Student: The target is a flavodoxin-like domain-containing protein from a candidate division WOR-3 bacterium: MLIGENHPEGTGVKATVVYYTRFGHNAVIARAIAEKLAAGLERIETTRQYGFAQMGMRSFLNLDMRLRPMRTDFREDELLVLCTPIWAWKPASPARTFLKRAHLPPRLAVCFSTGGGPTLRAQEKLDQLLAGRGVAVTAFGEIDSRVGEEELRARACEFADRLGAVASGR

The starting minibinder is: MSLEEKIREMKRIRERMDKEGDTEELFRELIRVYAEYVAEATGLDEEELKEIFLSADEEGFFELLLEKLELVNPVTDEILEALENS

Modelled complex:
Amino acid sequence: MLIGENHPEGTGVKATVVYYTRFGHNAVIARAIAEKLAAGLERIETTRQYGFAQMGMRSFLNLDMRLRPMRTDFREDELLVLCTPIWAWKPASPARTFLKRAHLPPRLAVCFSTGGGPTLRAQEKLDQLLAGRGVAVTAFGEIDSRVGEEELRARACEFADRLGAVASGR
Amino acid sequence: MSLEEKIREMKRIRERMDKEGDTEELFRELIRVYAEYVAEATGLDEEELKEIFLSADEEGFFELLLEKLELVNPVTDEILEALENS
């Protein structure tokens, strides 16, 4: 047992970052967050490649997608961080599908990459999806995906810093 | 086809997608019925909506959809609620 020096008051959370990316933006974001948190990293992939319009409409209409095999049991983690685009005021369908299938830890943080539009509706839809599952969404992040890669990393690191502070202070 | 009949048709198409697989043909049929519903419910032009929702132009699709979301989103929520409920 390490008293005081390796137990910074509530830092050092066992976490995994899970992401879906269409254009690479969420890969940059997720990697930056995982590095800052010393967390695991998992990618959501679909079995088929769909055009952007099809993905958008599928997300808008709450259609599930077939995912490539991936880790689905995160109950040994304390925190899962989900990085996903928002399309048409909804989380991307692959991310929604993942959440329906996974065994989640007690806390979830969600980082949205956006190109416009509000995120409140996407937050509400996630709360509805997760209702009654014993999972608390403790943080939402928003990162404009139109900025350059260095700015994406910087903003991802800022979000990760907030997650470390929340987990440590509870 | 009435709005209620369109809901039932969309439900049947979604059930087929779940059972038979999410094919391009079933997806396009779902979108066509959806666009017809939205057009009737909002007064927006049906053919324009079909062009937007079935567009191969990915940049144009996103720009046009954002322009119409204030009218379309509430109707879409009603549709999805009806599809989830008996």
């Amino acid at each position: 047992m390490l008293i005081g020096e390796n137990h910074p008051e509530g830092t050092g959370v066992k976490a995994t970052v899970v992401y879906y990316t269409r254009f690479g933006h969420n890969a940059v974001i997720a990697r930056a967050i995982a590095e800052k948190l010393a967390a695991g990293l998992e990618r959501i992939e679909t079995t088929r490649q769909y055009g952007f319009a099809q993905m958008g409409m599928r997300s808008f209409l709450n259609l599930d997608m077939r995912l490539r095999p991936m880790r689905t049991d995160f109950r040994e983690d304390e925190l899962l961080v989900l990085c996903t685009p928002i399309w048409a005021w909804k989380p991307a369908s692959p991310a929604r599908t993942f959440l329906k299938r996974a065994h989640l830890p007690p806390r979830l943080a969600v980082c949205f990459s956006t190109g416009g539009g509000p995120t409140l509706r996407a937050q509400e839809k996630l709360d509805q999806l997760l209702a009654g599952r014993g999972v608390a969404v403790t943080a939402f992040g928003e990162i404009d995906s139109r900025v350059g890669e260095e700015e994406l990393r910087a903003r991802a690191c800022e979000f990760a810093d907030r997650l470390g502070a929340v987990a440590s202070g509870r | 086809m009435s709005l209620e009949e369109k809901i039932r048709e969309m439900k049947r198409i979604r059930e087929r997608m779940d059972k038979e697989g999410d094919t391009e043909e079933l997806f396009r049929e779902l979108i066509r019925v959806y666009a017809e519903y939205v057009a009737e419910a909002t007064g927006l032009d049906e053919e324009e909506l079909k062009e937007i929702f079935l567009s191969a132009d990915e940049e144009g699709f996103f720009e046009l959809l954002l322009e119409k979301l204030e009218l379309v989103n509430p109707v879409t929520d009603e549709i999805l609620e009806a599809l989830e409920n008996s």

Where do they meet?

Tutor: Mainly along the target's stretch from Phe52 to Leu63, where a helix and the following loop offer Met57, Phe60, Leu61 and Leu63 for hydrophobic packing. Target Trp89 adds an aromatic surface, and Arg48, Arg58, Arg121 and Lys125 supply positive charge. All structures and outcomes here are computed, not measured. Each step is compared with the template, the best design so far.

Student: What does Glu81Asp do?

Tutor: It is predicted to be neutral, so the template stays. Neither acid keeps a steady target contact from this spot in the binder's fourth helix, although nearby packing on target Trp89 shifts.

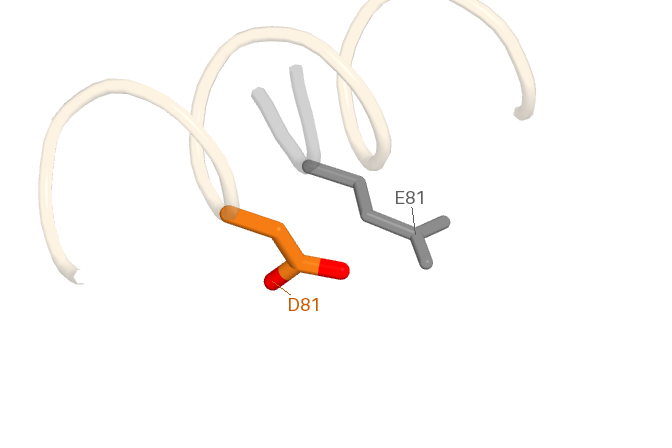
Glu81Asp, with the old side chain gray and the new one orange; target residues, blue in these close-ups, are too distant to appear. Throughout, dashed lines are the polar contacts of just the one model drawn; the description keeps to bonds found in a majority of the models.

Student: And Thr76Leu, in the same helix?

Tutor: That is predicted to be strongly deleterious. Both residues rest on target Phe60, but binder Tyr34 loses target Met57 and binder Phe61 loses target Ala53, while new contacts form elsewhere. The larger leucine may push the binder into a different seating.

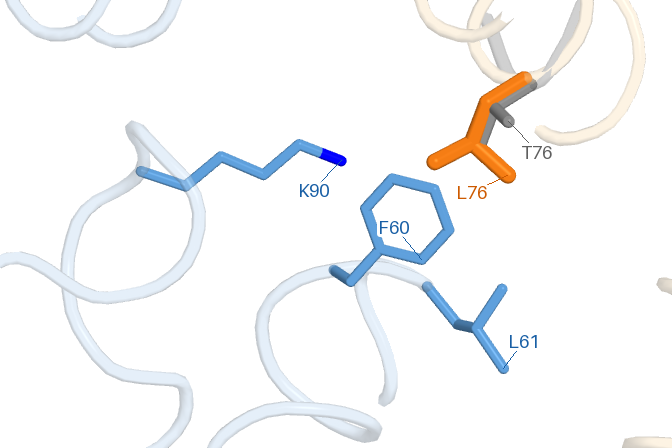
Thr76Leu with target Phe60, Leu61 and Lys90.

Student: What about Tyr34Leu, in the second helix?

Tutor: This swap is predicted to be severely deleterious. Tyrosine lies against target Met57 and Leu61; with leucine, no reliable binding arrangement emerges. Hydrophobicity alone seems insufficient, perhaps because the ring's reach is needed.

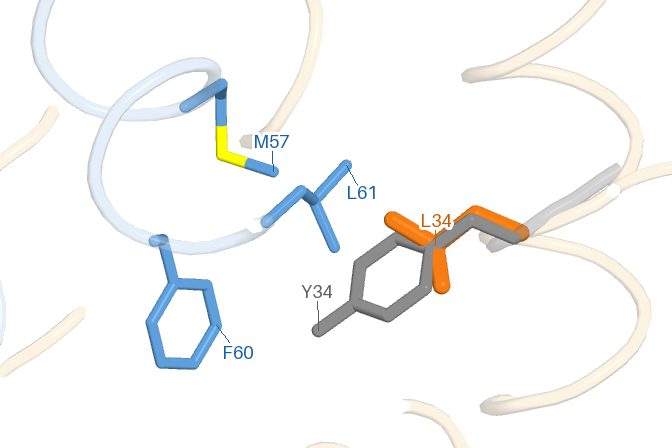
Tyr34Leu overlaid on the template's pose, with target Met57, Phe60 and Leu61.

Student: Arg14Tyr, in the first helix?

Tutor: It is predicted to be markedly deleterious. Tyrosine keeps arginine's packing on target Leu63 and adds a hydrogen bond to the target's Leu61 backbone. Binder Asn73 leaves target Trp89, but that also happened in the neutral step, so the contacts don't explain the drop.

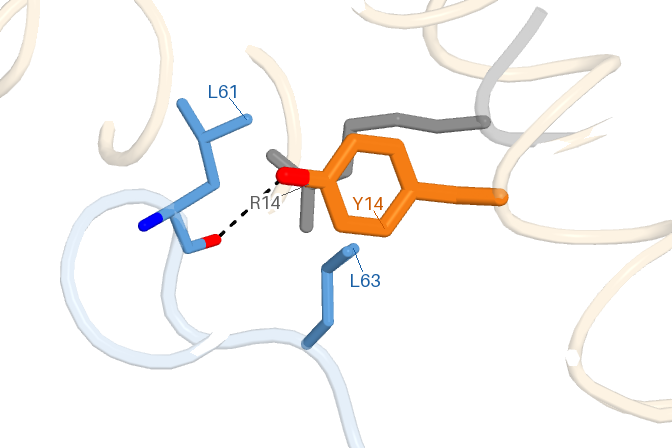
Arg14Tyr with target Leu61 and Leu63.

Student: What happens with Phe27Asn?

Tutor: The effect is predicted to be strongly deleterious. From the second helix, phenylalanine spans target Gln54, Arg58 and Leu63. Asparagine keeps Gln54 and hydrogen-bonds to Arg58 but loses Leu63. A small polar group probably cannot replace the ring's broad cover.

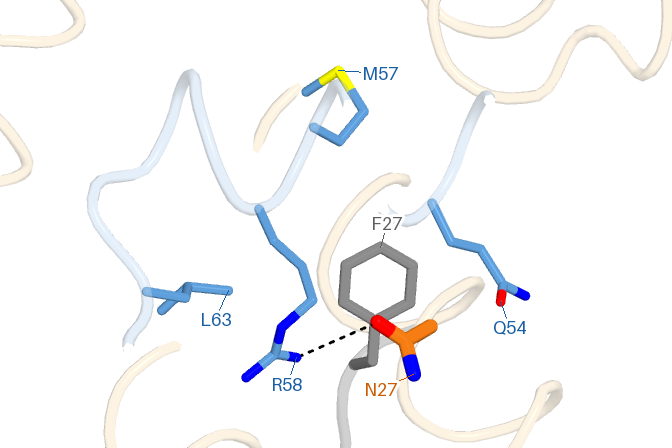
Phe27Asn with target Gln54, Met57, Arg58 and Leu63.

Student: Leu69Ile, back in the fourth helix?

Tutor: It is predicted to be neutral and is not kept. Both isomers sit against target Phe60 and Trp89, so the branching seems to matter little.

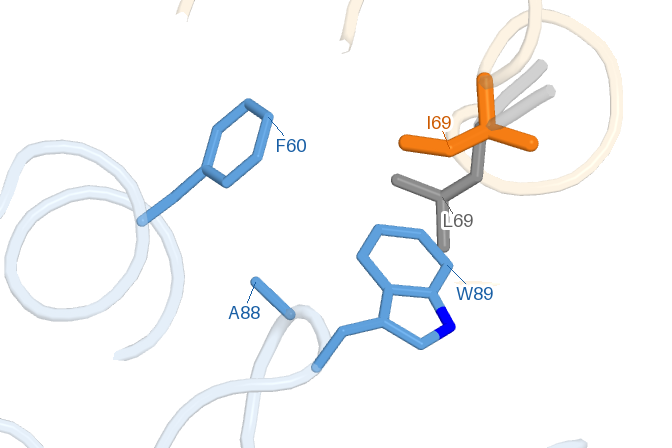
Leu69Ile with target Phe60, Ala88 and Trp89.

Student: And Phe62Leu, along that helix?

Tutor: This too is predicted to be neutral, leaving the template unchanged. The binder's ring touches target Phe52, whereas leucine finds no steady partner. That aromatic pairing appears dispensable.

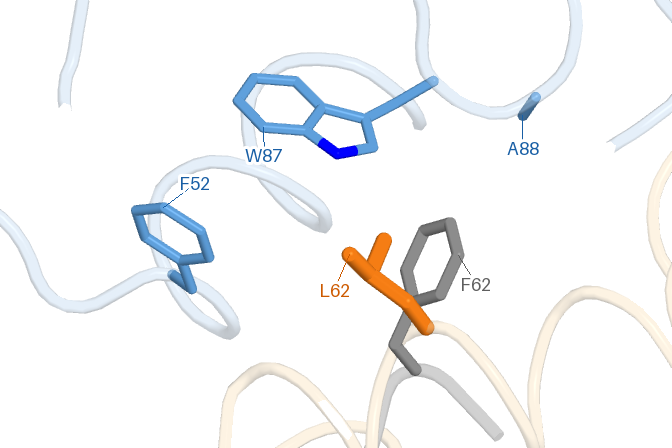
Phe62Leu with target Phe52, Trp87 and Ala88.

Student: How does Asp22Trp/Glu24Arg/Phe27Tyr/Glu58Leu fare?

Tutor: The set is predicted to be severely deleterious, with no dependable pose. In the template, the binder's loop residue Asp22 forms a salt bridge with target Arg58 and a backbone hydrogen bond with Arg48. Binder Glu24 hydrogen-bonds to target Gln54, and binder Glu58 to the target's Phe52 backbone. Removing these acids and adding arginine near a positive patch may be costly, but no swap can be singled out.

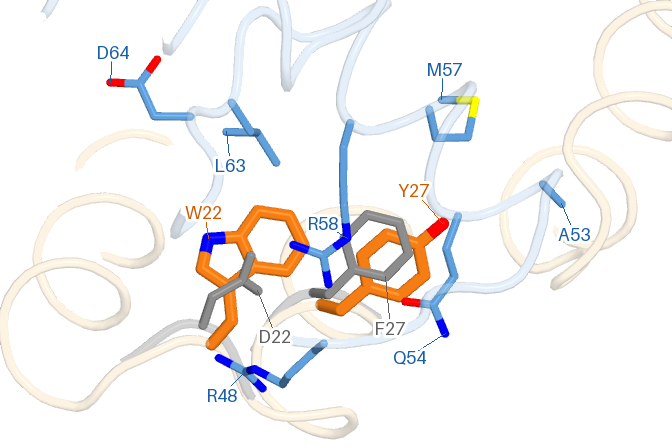
Phe27Tyr and Asp22Trp overlaid on the template's pose, with target residues including Arg48, Gln54 and Arg58.

Student: Phe53Met, in the third helix?

Tutor: That swap is predicted to be neutral, so binder Phe53 stays. Either side chain meets target Met57, suggesting that a flexible hydrophobe serves as well as a ring.

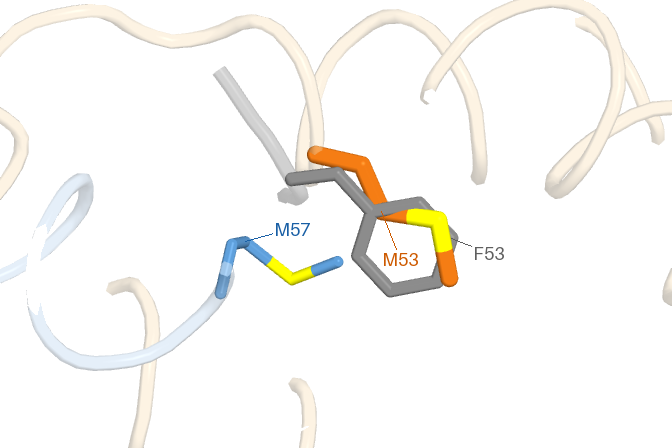
Phe53Met with target Met57.

Student: What of Glu24Gln/Ile31Phe/Glu70Gly/Asp77Glu?

Tutor: Together they are predicted to be highly deleterious, and the complex becomes uncertain. Binder Ile31 normally nestles against target Met57, Asp77 pairs with target Arg121 and Lys125, and Glu70 only grazes target Trp89. Phenylalanine might crowd Met57 and glycine might loosen the fourth helix, but their effects cannot be separated from the other swaps.

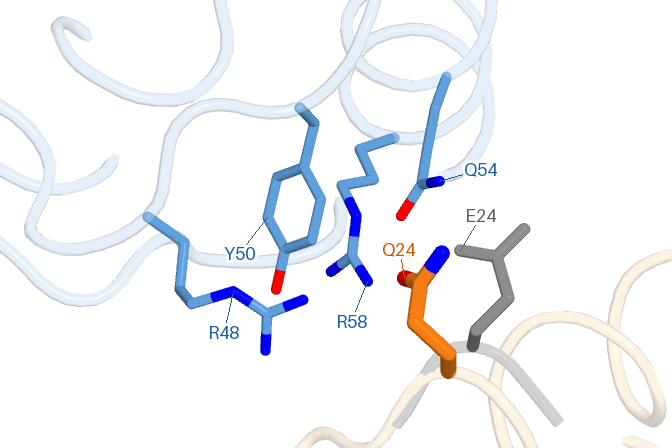
Glu24Gln with target Arg48, Tyr50, Gln54 and Arg58.

Student: And Phe27His/Ile31Tyr/Glu58Leu/Phe61Met?

Tutor: This combination is predicted to be strongly deleterious, again without a trustworthy pose. Binder Ile31 and Phe61 both contact target Met57, with Phe61 also reaching target Ala53. Reshaping them along with the ring at 27 and the acid at 58 plausibly spoils the fit around the target's helix.

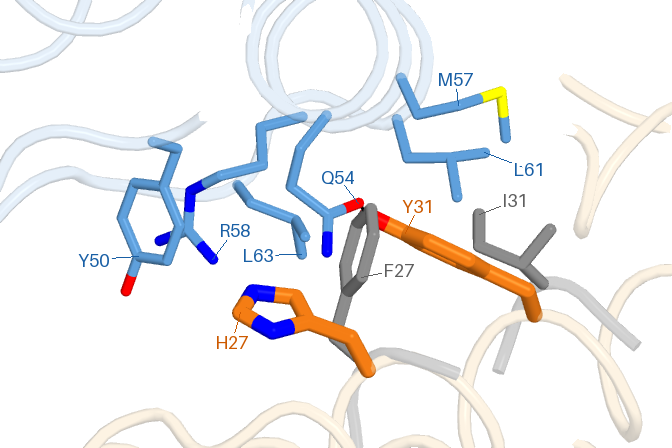
Phe27His and Ile31Tyr with target residues including Gln54, Met57 and Leu63.

Student: Phe27Asn/Phe61Leu/Asp77Gln/Leu80Asn?

Tutor: The result is predicted to be severely deleterious, and the binder cannot be placed reliably. Phe27Asn already costs a great deal alone. The rest shrink the binder's Phe61, remove Asp77's charge and make position 80 polar where leucine lay on target Leu61 and Asn62. Their share is unknown.

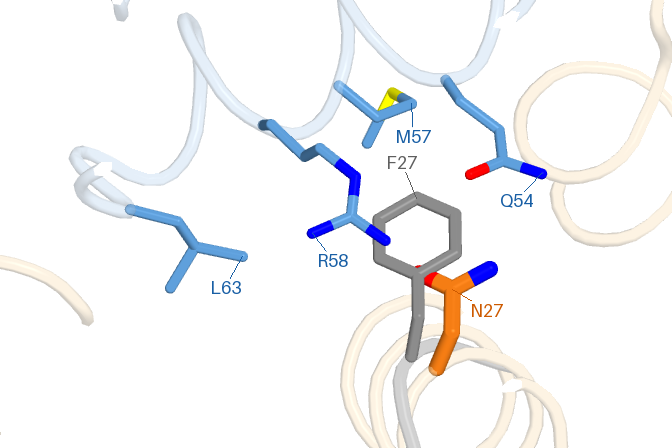
Phe27Asn overlaid on the template's pose, with target Gln54, Met57, Arg58 and Leu63.

Student: What does Leu66Tyr do?

Tutor: It is predicted to be beneficial, and this design becomes the template. Leucine, in the fourth helix, has no steady target contact, while tyrosine reaches target Pro118. Binder Glu70 also settles against target Trp89. Aromatic rings stack well on proline, so the gain probably comes from extending the interface to that loop.

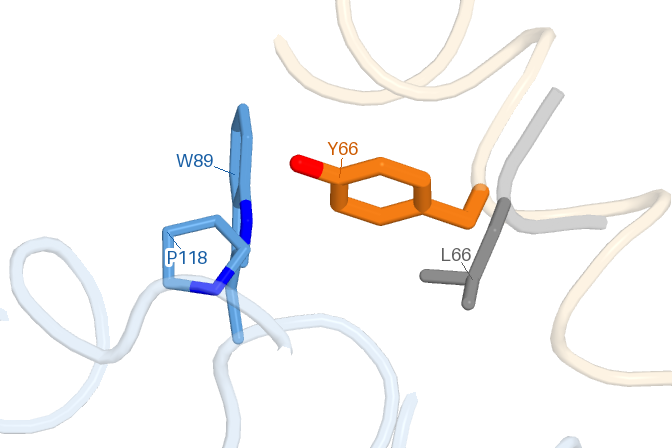
Leu66Tyr with target Trp89 and Pro118.

Student: And Asp18Glu/Phe27Tyr/Leu69Arg/Val72Met on that template?

Tutor: The set is predicted to be beneficial, and all four swaps carry forward. Binder Tyr27 keeps target Gln54, Arg58 and Leu63, though not the Met57 contact that phenylalanine has in that template. Arg69 retains target Trp89 but gives up Phe60 and Ala88, and Met72 only brushes Phe60, where valine packed. Meanwhile binder Leu65 gains target Phe60 and Trp89, and Tyr66 gains Trp89.

That repacking may outweigh the lost contacts and a likely repulsion between binder Glu18 and target Asp64, which Asp18 did not approach. No single swap can take the credit.

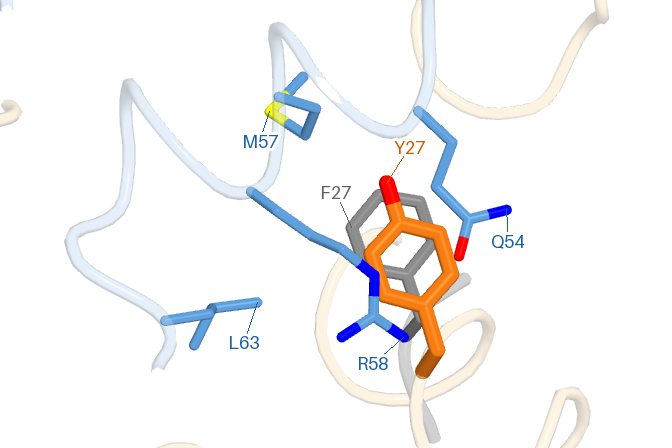
Phe27Tyr with target Gln54, Met57, Arg58 and Leu63.

Student: What about Thr23Gln/Glu24Arg/Asp77Glu/Leu80Ala?

Tutor: It is predicted to be strongly deleterious. Binder Glu77 keeps the salt bridge to target Lys125, and Ala80 still meets target Leu61 and Asn62. Arg24 has no steady partner, whereas glutamate grazed target Gln54. Gln23 hydrogen-bonds to target Tyr50 and Arg58, where threonine only skimmed Arg48.

However, binder Asp22 loses target Arg48 and Arg58, and Tyr27 loses Arg58. The binder's loop appears to rearrange, and new backbone hydrogen bonds to target Arg66 seem not to compensate.

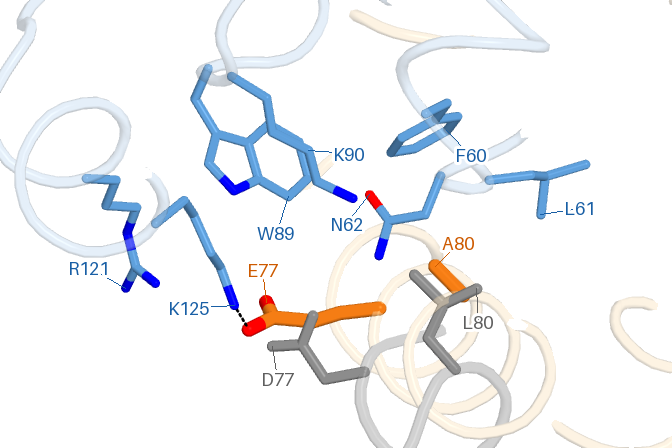
Leu80Ala and Asp77Glu with target residues including Leu61, Asn62 and Lys125.

Student: Met17Pro/Tyr27Met/Tyr34Ser/Phe61Tyr?

Tutor: These swaps are predicted to be severely deleterious, yielding no credible pose. They remove the binder's rings at 27 and 34, where single swaps already proved costly in the predictions. Proline may also disrupt the first helix, where Met17 lightly touches target Arg58, and position 61 gains a hydroxyl. The causes remain entangled.

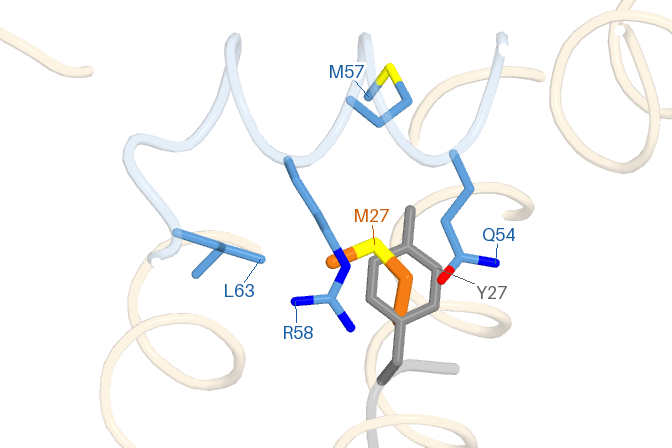
Tyr27Met with target Gln54, Met57, Arg58 and Leu63.

Student: And Ser55Ile/Phe61Tyr/Arg69Val/Asn73Leu?

Tutor: This step is predicted to be highly deleterious, with the pose unresolved. In the template, binder Arg69 and Asn73 lie on target Trp89, and the loop residue Ser55 hardly reaches target Ala53. Binder Phe61 fits against target Ala53, Gly56 and Met57, perhaps leaving no room for a hydroxyl, though that swap is never tested alone.

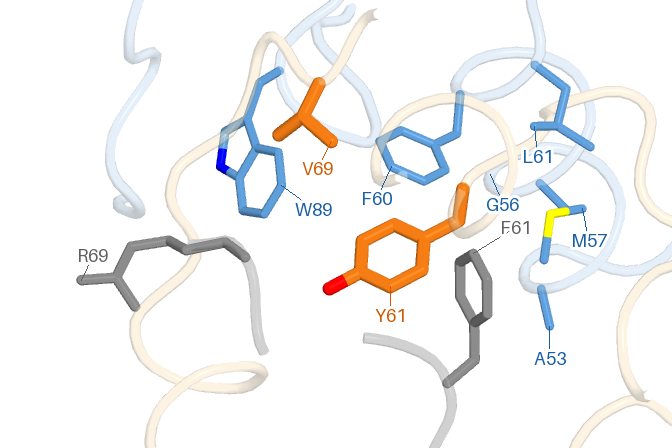
Phe61Tyr and Arg69Val overlaid on the template's pose, with target residues including Gly56, Met57 and Trp89.

Student: Which design is best overall?

Tutor: The one carrying Asp18Glu/Phe27Tyr/Leu66Tyr/Leu69Arg/Val72Met, which is predicted to bind far better than the start, with a confidently modelled interface: MSLEEKIREMKRIRERMEKEGDTEELYRELIRVYAEYVAEATGLDEEELKEIFLSADEEGFFELLYEKRELMNPVTDEILEALENS

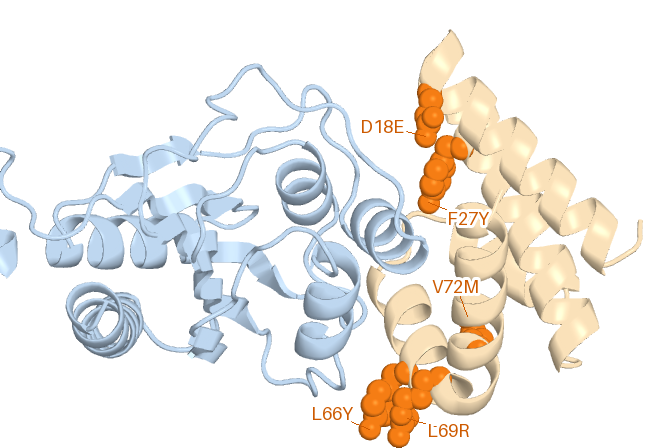
The final complex, target pale blue and binder pale orange, with side chains that differ from the start as orange spheres.

Student: So what does this target want from a binder?

Tutor: The predictions favor hydrophobic cover over target Met57, Leu61 and Leu63, with phenylalanine or tyrosine at binder position 27 and tyrosine at 34. Binder Ile31 and Phe61 complete that patch, though they are only changed in groups. Tyr66 extends the interface to target Pro118 and, with Leu65 and Arg69, covers Trp89. The best design also keeps Asp22 facing target Arg58 and Asp77 facing Lys125. Binder positions 53, 62, 69 and 81 tolerate similar side chains.

The predictions argue against losing the ring at 27 or 34, enlarging Thr76 to leucine, or replacing Arg14 with tyrosine. They also warn against counting on a new hydrogen bond to make up for lost packing.